Side-chain changes in a nanobody designed against ribosomal protein uL30m

The target was large ribosomal subunit protein uL30m from Trebouxiophyceae, possibly a single domain of it: MSAEPVRKLYITLRRSFAGTRETQRKTLESLGLRYREQTVIQNNDGCTRGAISKVKHLVEVETDQAFAARKAAEAAARAAREPIRVLHPR

The starting nanobody, numbered sequentially along its chain, was: QVQLVETGGGLVQPGGSLRLSCTASGFTVSDYEMHWVRQAPGKGLEWLSSIDEYDGGTSYADSVKGRFTISRDNAKNTLYLQMNSLQPDDTAVYFCARIGADENRTARIYWGQGTQVTVSS

Predicted structure:
Amino acid sequence: MSAEPVRKLYITLRRSFAGTRETQRKTLESLGLRYREQTVIQNNDGCTRGAISKVKHLVEVETDQAFAARKAAEAAARAAREPIRVLHPR
Amino acid sequence: QVQLVETGGGLVQPGGSLRLSCTASGFTVSDYEMHWVRQAPGKGLEWLSSIDEYDGGTSYADSVKGRFTISRDNAKNTLYLQMNSLQPDDTAVYFCARIGADENRTARIYWGQGTQVTVSS
């Protein structure tokens, strides 16, 4: 058993799946990926890693820290044009 | 419904300590990855620390490692950031954040309103 494994994978669809094979499209659907630049959260298990390997050229995989750092950087870029305010769910 | 409210900011002398609190409503804090970030005047947001929802595993940015400690109190549904050895560079608005999936497995991040920390030099 591994100590302190990465439990969750943050999977982002980076490329359009226009022209992808049906098997690749079904793999993306099983991961919950529906549109470019969508990030989904999946358990780090063999089935998920297997699915990722089939569409590796279309997706980017991140840890929770990397995702949080990226979202913070994106918020900072937006804030450079406007002040940051309290954020609430819609 | 999801709401995060930071408190505990203020003015502190260099070398001093503060503990920030982030009280959650609309969800249970131990069910989600919780993070602290900060924004210094005129600068972008900087990620500081996280605590996971599995066993409370923690992570820290190099800039705060050894000085800051993230923790939570599940009975109070509150996330904490203990900040020691504060320096003027630590002056910023501090935000807590929740990261998790929505009903479509899509990653979402929710931020609090922030609390100001000022370290006078």

All structures and shifts in binding were predicted by computation, and none was checked by measurement.

In round 1, the N104D+A107L variant had far lower predicted affinity than the starting design. In the binder's CDR3 loop, N104 had rested against target R34, while A107 had nestled among target Y10, T39, I41 and F67, its backbone hydrogen-bonded to that of T39. The variant could not be placed reliably. Leucine may have overfilled a space suited to a methyl group, though the two changes were not separated.

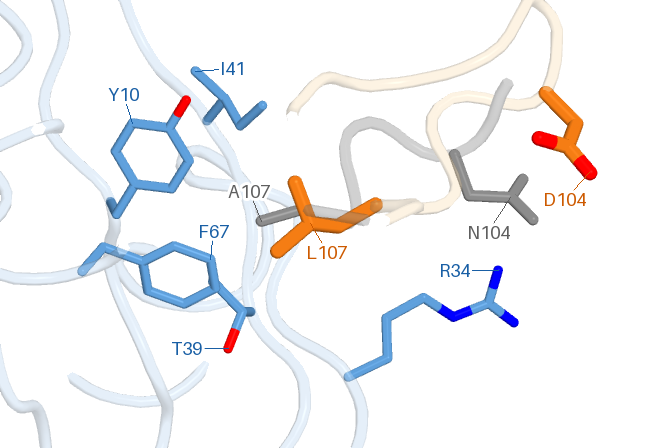
A107L and N104D with target Y10, R34, T39, I41 and F67, showing old side chains in gray, new ones in orange and target residues in blue. Dashes in these pictures mark polar contacts in a single prediction; some don't hold up in repeat predictions, and the text doesn't count them.

With S59D+N104D+R105K+A107V in round 2, the binder was expected to bind far less tightly. S59 in CDR2 had only grazed target Q65, and R105 in CDR3 had formed a backbone hydrogen bond with target I41. No dependable complex emerged. Valine branches right beside the backbone and could have crowded position 107, but any of the four changes might have contributed.

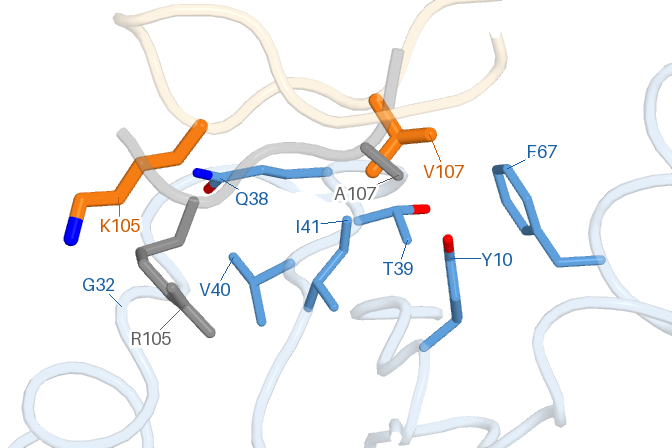
A107V and R105K with target Y10, G32, Q38, T39, V40, I41 and F67.

Round 3 predicted that Y54E+A107V might render the binder far less potent at binding. Y54 in CDR2 had lain against target R7 and K8, so this pair removed an aromatic contact while enlarging residue 107. The resulting binding mode was too uncertain to interpret.

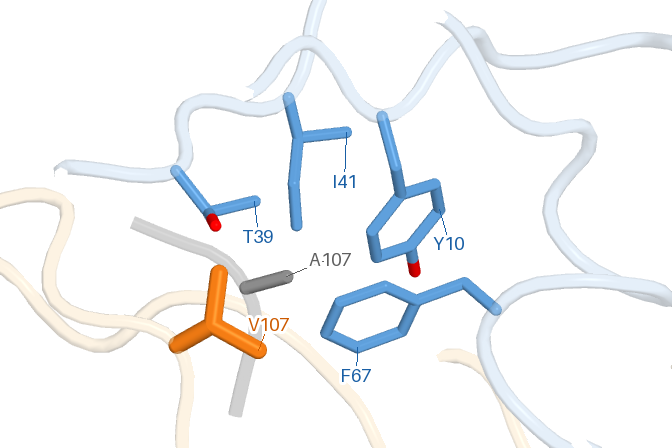
A107V with target Y10, T39, I41 and F67.

In round 4, Y54E alone left modelled binding about where it was, and the starting design remained the current lead. The glutamate made no lasting contact, despite the positive charges of target R7 and K8. The tyrosine's packing thus seemed dispensable, which pointed to A107V as the damaging change in round 3.

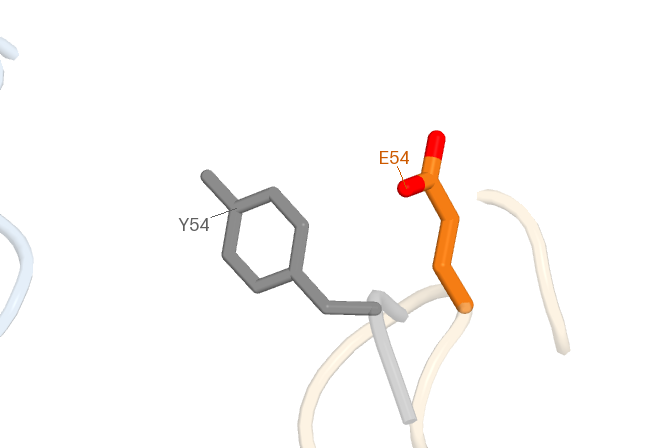
Y54E, with the old binder laid onto the new pose and no target residue near enough to draw.

The H35W+R105V variant of round 5 was predicted to be a much weaker binder. H35 in CDR1 had brushed D64 and A68 on the target's helix, where a bulky tryptophan may not have fitted. Valine could in principle have kept the backbone bond from position 105 to target I41, but there was no trustworthy structure to show it.

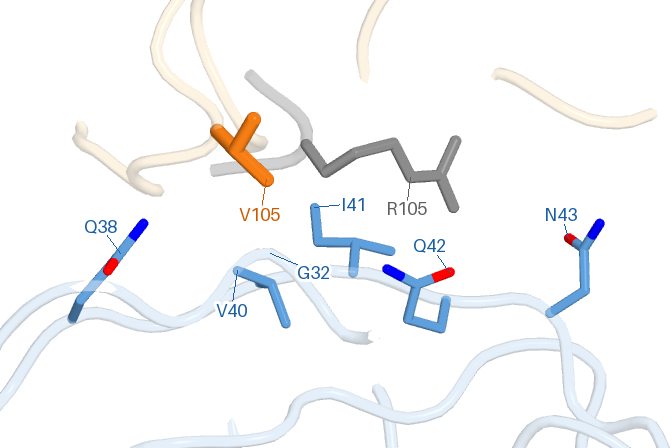
R105V with target G32, Q38, V40, I41, Q42 and N43.

In round 6, the D55N+S59V+I99T+R105K variant's predicted engagement faded sharply, leaving no credible pose. D55 in CDR2 had lacked a stable contact, whereas I99 in CDR3 had packed against target Y10, F67 and A68. A smaller, polar threonine would plausibly cover that hydrophobic patch poorly, although its effect was not isolated.

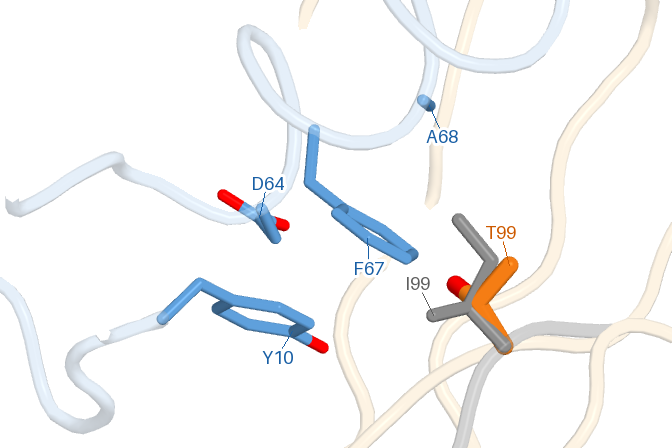
I99T with target Y10, D64, F67 and A68, the variant laid onto the earlier design's pose.

Round 7's variant, E53S+R105L+A107M+Y110V, had far lower computed affinity and no well-defined position on the target. E53 in CDR2 had formed a salt bridge with target K8, which serine cannot make, while Y110 in CDR3 had no regular partner. Methionine again put extra bulk at 107, so lost charge pairing and crowding were both possible causes.

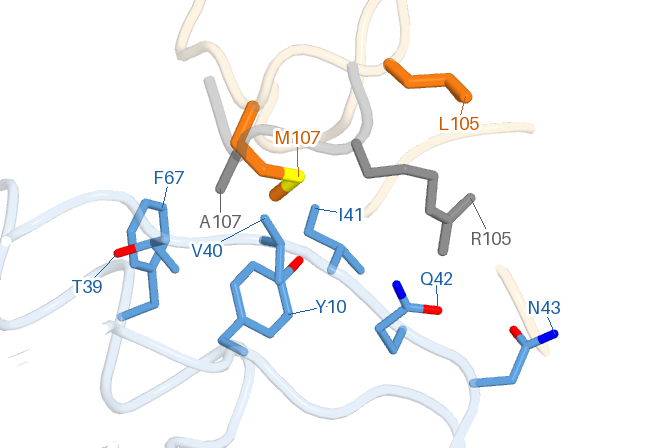
A107M and R105L with target Y10, T39, V40, I41, Q42, N43 and F67, the variant laid onto the earlier design's pose.

With A107H in round 8, the binder was expected to bind far less tightly. This single change was enough to leave the complex unresolved. Alanine probably let the CDR3 backbone come close enough to pair with target T39, whereas a polar ring wedged among target Y10, I41 and F67 would hold the chains apart.

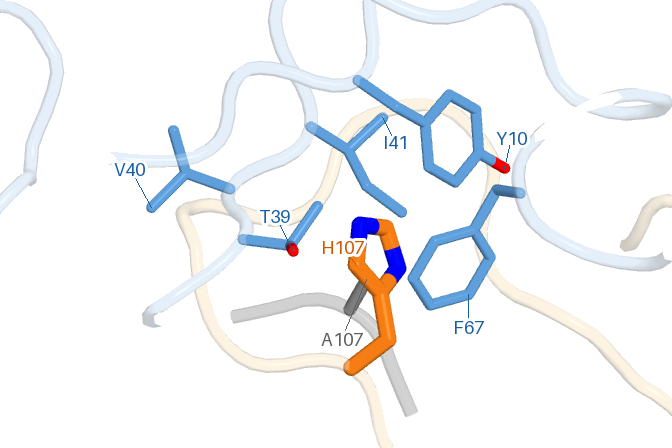
A107H with target Y10, T39, V40, I41 and F67, the variant laid onto the earlier design's pose.

Round 9 predicted that N104Y might make the binder more potent at binding, and this variant became the current lead. Like the asparagine before it, the tyrosine leaned on target R34. An aromatic ring offers arginine a broader surface and a possible cation–π interaction, which may explain a gain without a new partner.

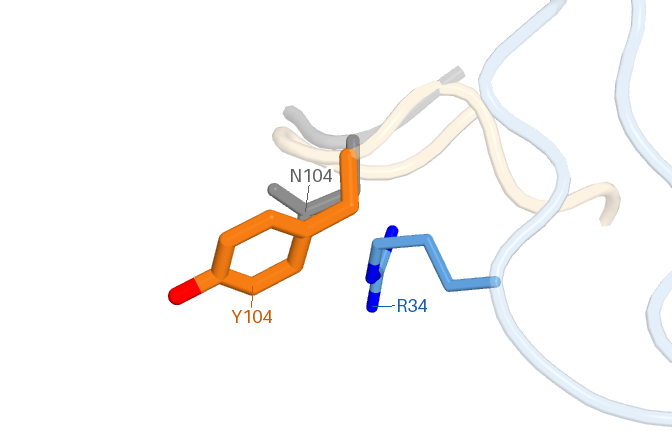
N104Y with target R34.

In round 10, Y54E+A101F, placed in the current lead, shifted modelled binding very unfavorably and gave no reliable structure. Y54 had touched target R7, and A101 in CDR3 had sat against target I41. Since Y54E had been tolerated earlier, the likelier cause was a phenylalanine too large for the space beside the target's strand.

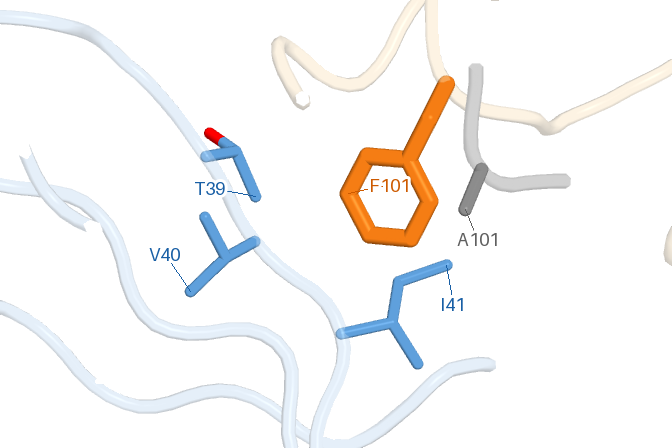
A101F with target T39, V40 and I41.

The G57Y variant of round 11 was predicted to be neither stronger nor weaker, and was not kept. Where glycine had made no steady contact, the new CDR2 tyrosine lay against target P5 and R7. Binder R105 also gained a hydrogen bond to the backbone of target S30, but binder Y54 lost its hold on target R7, so gains and losses may have cancelled.

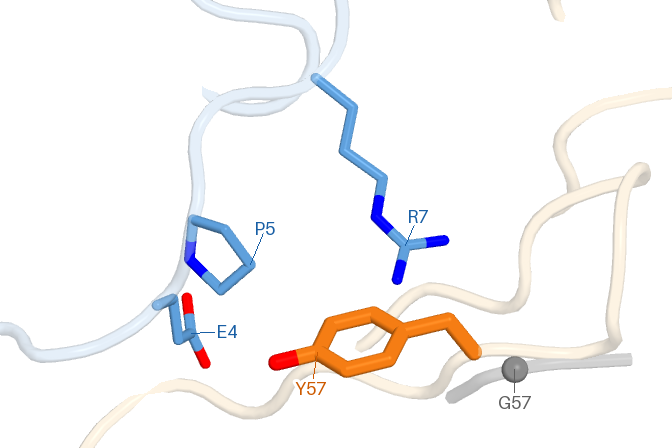
G57Y with target E4, P5 and R7.

In round 12, the H35I+I109D variant's computed engagement fell steeply, and its placement was uncertain. Both positions had faced the target's helix, H35 against D64 and CDR3 residue I109 against K71. Aspartate might seem a natural partner for lysine, but isoleucine had probably been using the lysine's hydrocarbon stem. Losing the polar histidine beside target D64 could also have mattered.

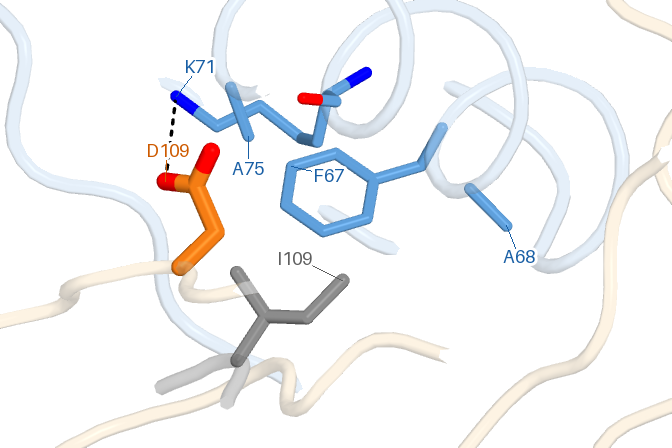
I109D with target F67, A68, K71 and A75.

Round 13's variant, R108G, had far lower predicted affinity than the current lead. The contacts did not explain this, since R108 had no persistent target partner and the variant gave no dependable pose. Glycine may have loosened CDR3 between the binder's contact residues A107 and I109.

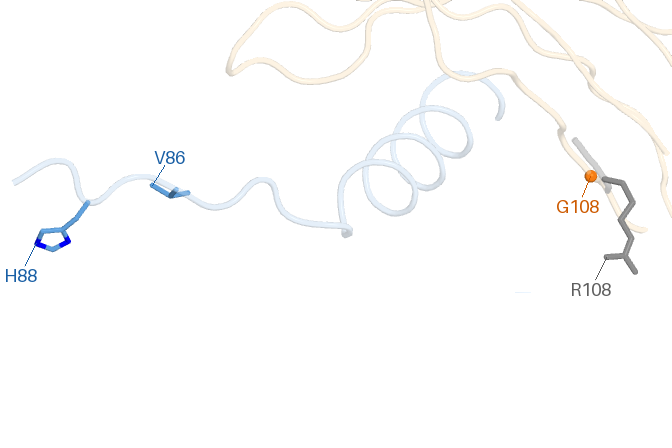
R108G with target V86 and H88.

With E33S+Y54E+Y104N+A107V in round 14, the binder was expected to bind far less tightly. E33 in CDR1 had made a salt bridge with target K8 and a hydrogen bond to target Y10, while lying against the like-charged target D64. The variant, which found no convincing fit, also undid the helpful tyrosine at 104 and repeated A107V, so the cost of E33S could not be read.

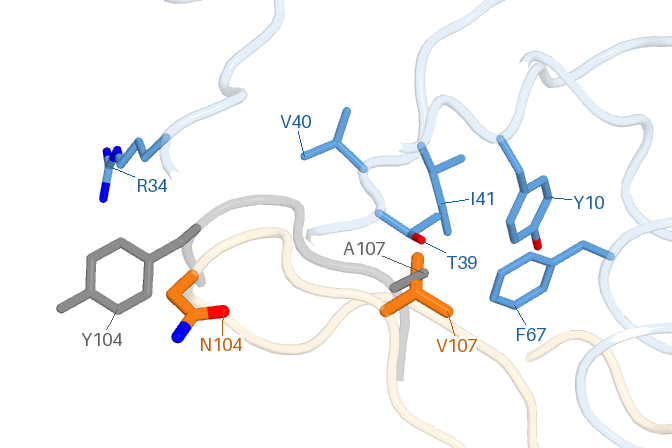
A107V and Y104N with target Y10, R34, T39, V40, I41 and F67.

Round 15 predicted that E33R+I99V+R105N+Y110E might leave the binder about equally potent, and the set was not carried forward. R33 traded the bonds to target K8 and Y10 for a salt bridge with target D64. V99 still covered target Y10 and F67 but not A68. N105 kept the backbone bond to target I41 and added another hydrogen bond there, giving up target V40 and Q42, while E110 found no partner.

Elsewhere, binder E53 lost target K8, binder A101 lost target I41, and binder D52 came near the like-charged target E4. Relief of the repulsion at position 33 may have offset these costs.

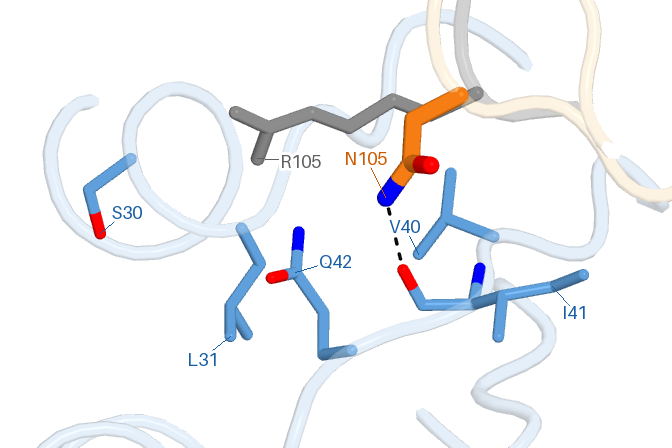
R105N with target S30, L31, V40, I41 and Q42.

In round 16, G100S+Y110R shifted modelled binding favorably, and both CDR3 changes joined N104Y in the current lead. The contacts offered no clear reason. Serine skimmed target I41 as glycine had, and neither residue at 110 held a steady contact. Binder I99 and A101 even lost their packing on target A68 and I41, respectively. An effect on loop shape or overall charge was possible.

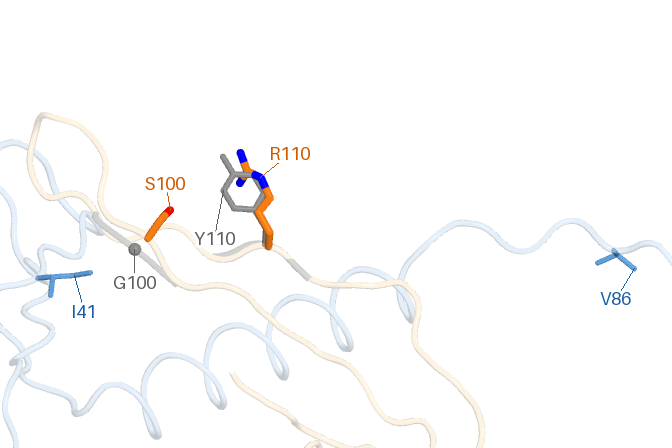
G100S and Y110R with target I41 and V86.

The E33D+Y54E+I99F+A107V variant of round 17, built from that lead, was predicted to be much the weaker binder, with no settled pose. The shorter aspartate may have fallen short of target Y10, and phenylalanine may have crowded target Y10 and F67 where isoleucine had fitted. However, A107V could have accounted for the loss by itself.

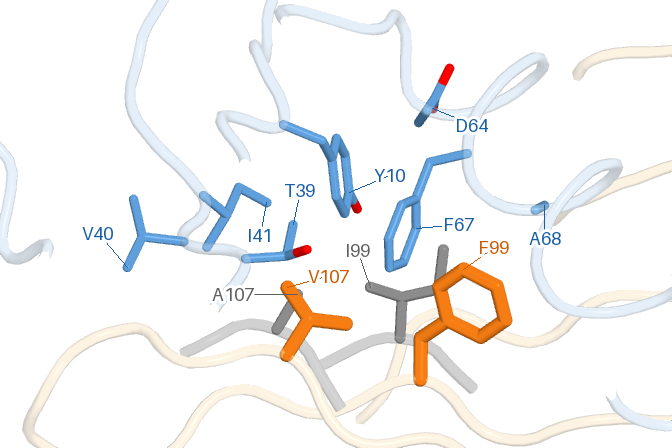
A107V and I99F with target Y10, T39, V40, I41, D64, F67 and A68.

In round 18, the D52S+G57Y+S100G+R105G variant's predicted engagement intensified, making it the current lead. In CDR2, residue 52 still only grazed target R7, while Y57 settled on target P5 and R7 and binder Y54 left target R7 and K8. The restored G100 stayed lightly against target I41. G105 gave up the backbone bond to I41 and the contacts with target Q42, merely brushing target Q38, T39 and V40.

Because G57Y alone had been neutral, no single change could be credited. Removing a negative charge near target E4, or letting CDR3 bend at 105, might have helped.

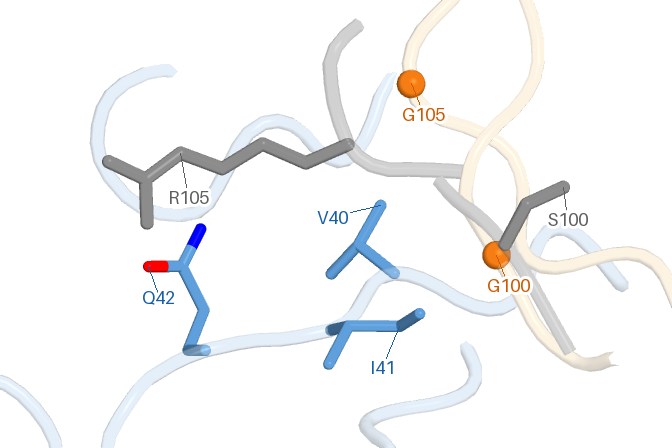
R105G and S100G with target V40, I41 and Q42.

The best design overall carried D52S+G57Y+N104Y+R105G+Y110R and was predicted to bind far better than the start, with a confidently modelled interface: QVQLVETGGGLVQPGGSLRLSCTASGFTVSDYEMHWVRQAPGKGLEWLSSISEYDGYTSYADSVKGRFTISRDNAKNTLYLQMNSLQPDDTAVYFCARIGADEYGTARIRWGQGTQVTVSS

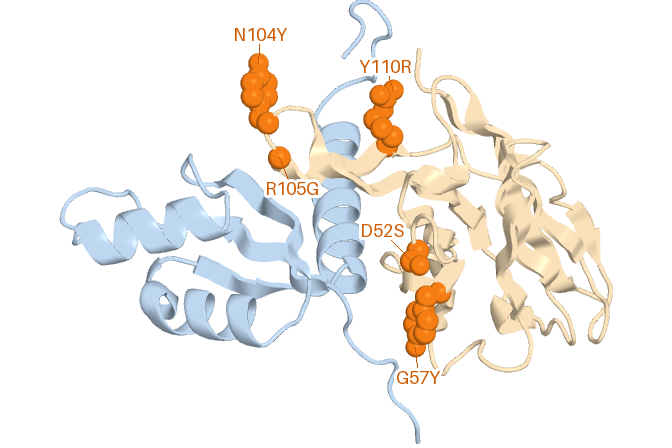
The whole final complex, with the target in pale blue, the binder in pale orange and side chains that differ from the start as orange spheres.

The predictions favored a binder whose CDR3 fitted closely against the target's strand and helix. That meant alanine at 107, backbone-paired with target T39, beside a T106 hydrogen-bonded to target Q38. It also meant medium aliphatic side chains at 99, over target Y10 and F67, and at 109, over target A68 and K71. Binder H35 met target D64, framework W47 met target Q65, and framework L45 and W111 covered target A72.

Around this core, the favored design paired charges: binder E33 and E53 with target K8, binder D55 with target R7, and binder K65 with target E4. Tyrosine at 57 covered target P5 and R7. Tyrosine at 104 helped when introduced, although its packing on target R34 was not among the final contacts. Positions 54, 105 and 110 accepted quite different side chains.

The predictions argued most clearly against enlarging 107 or putting glycine at 108. On weaker evidence from combined changes, they also disfavored bulky rings at 35 and 101 and polar side chains at 99 and 109.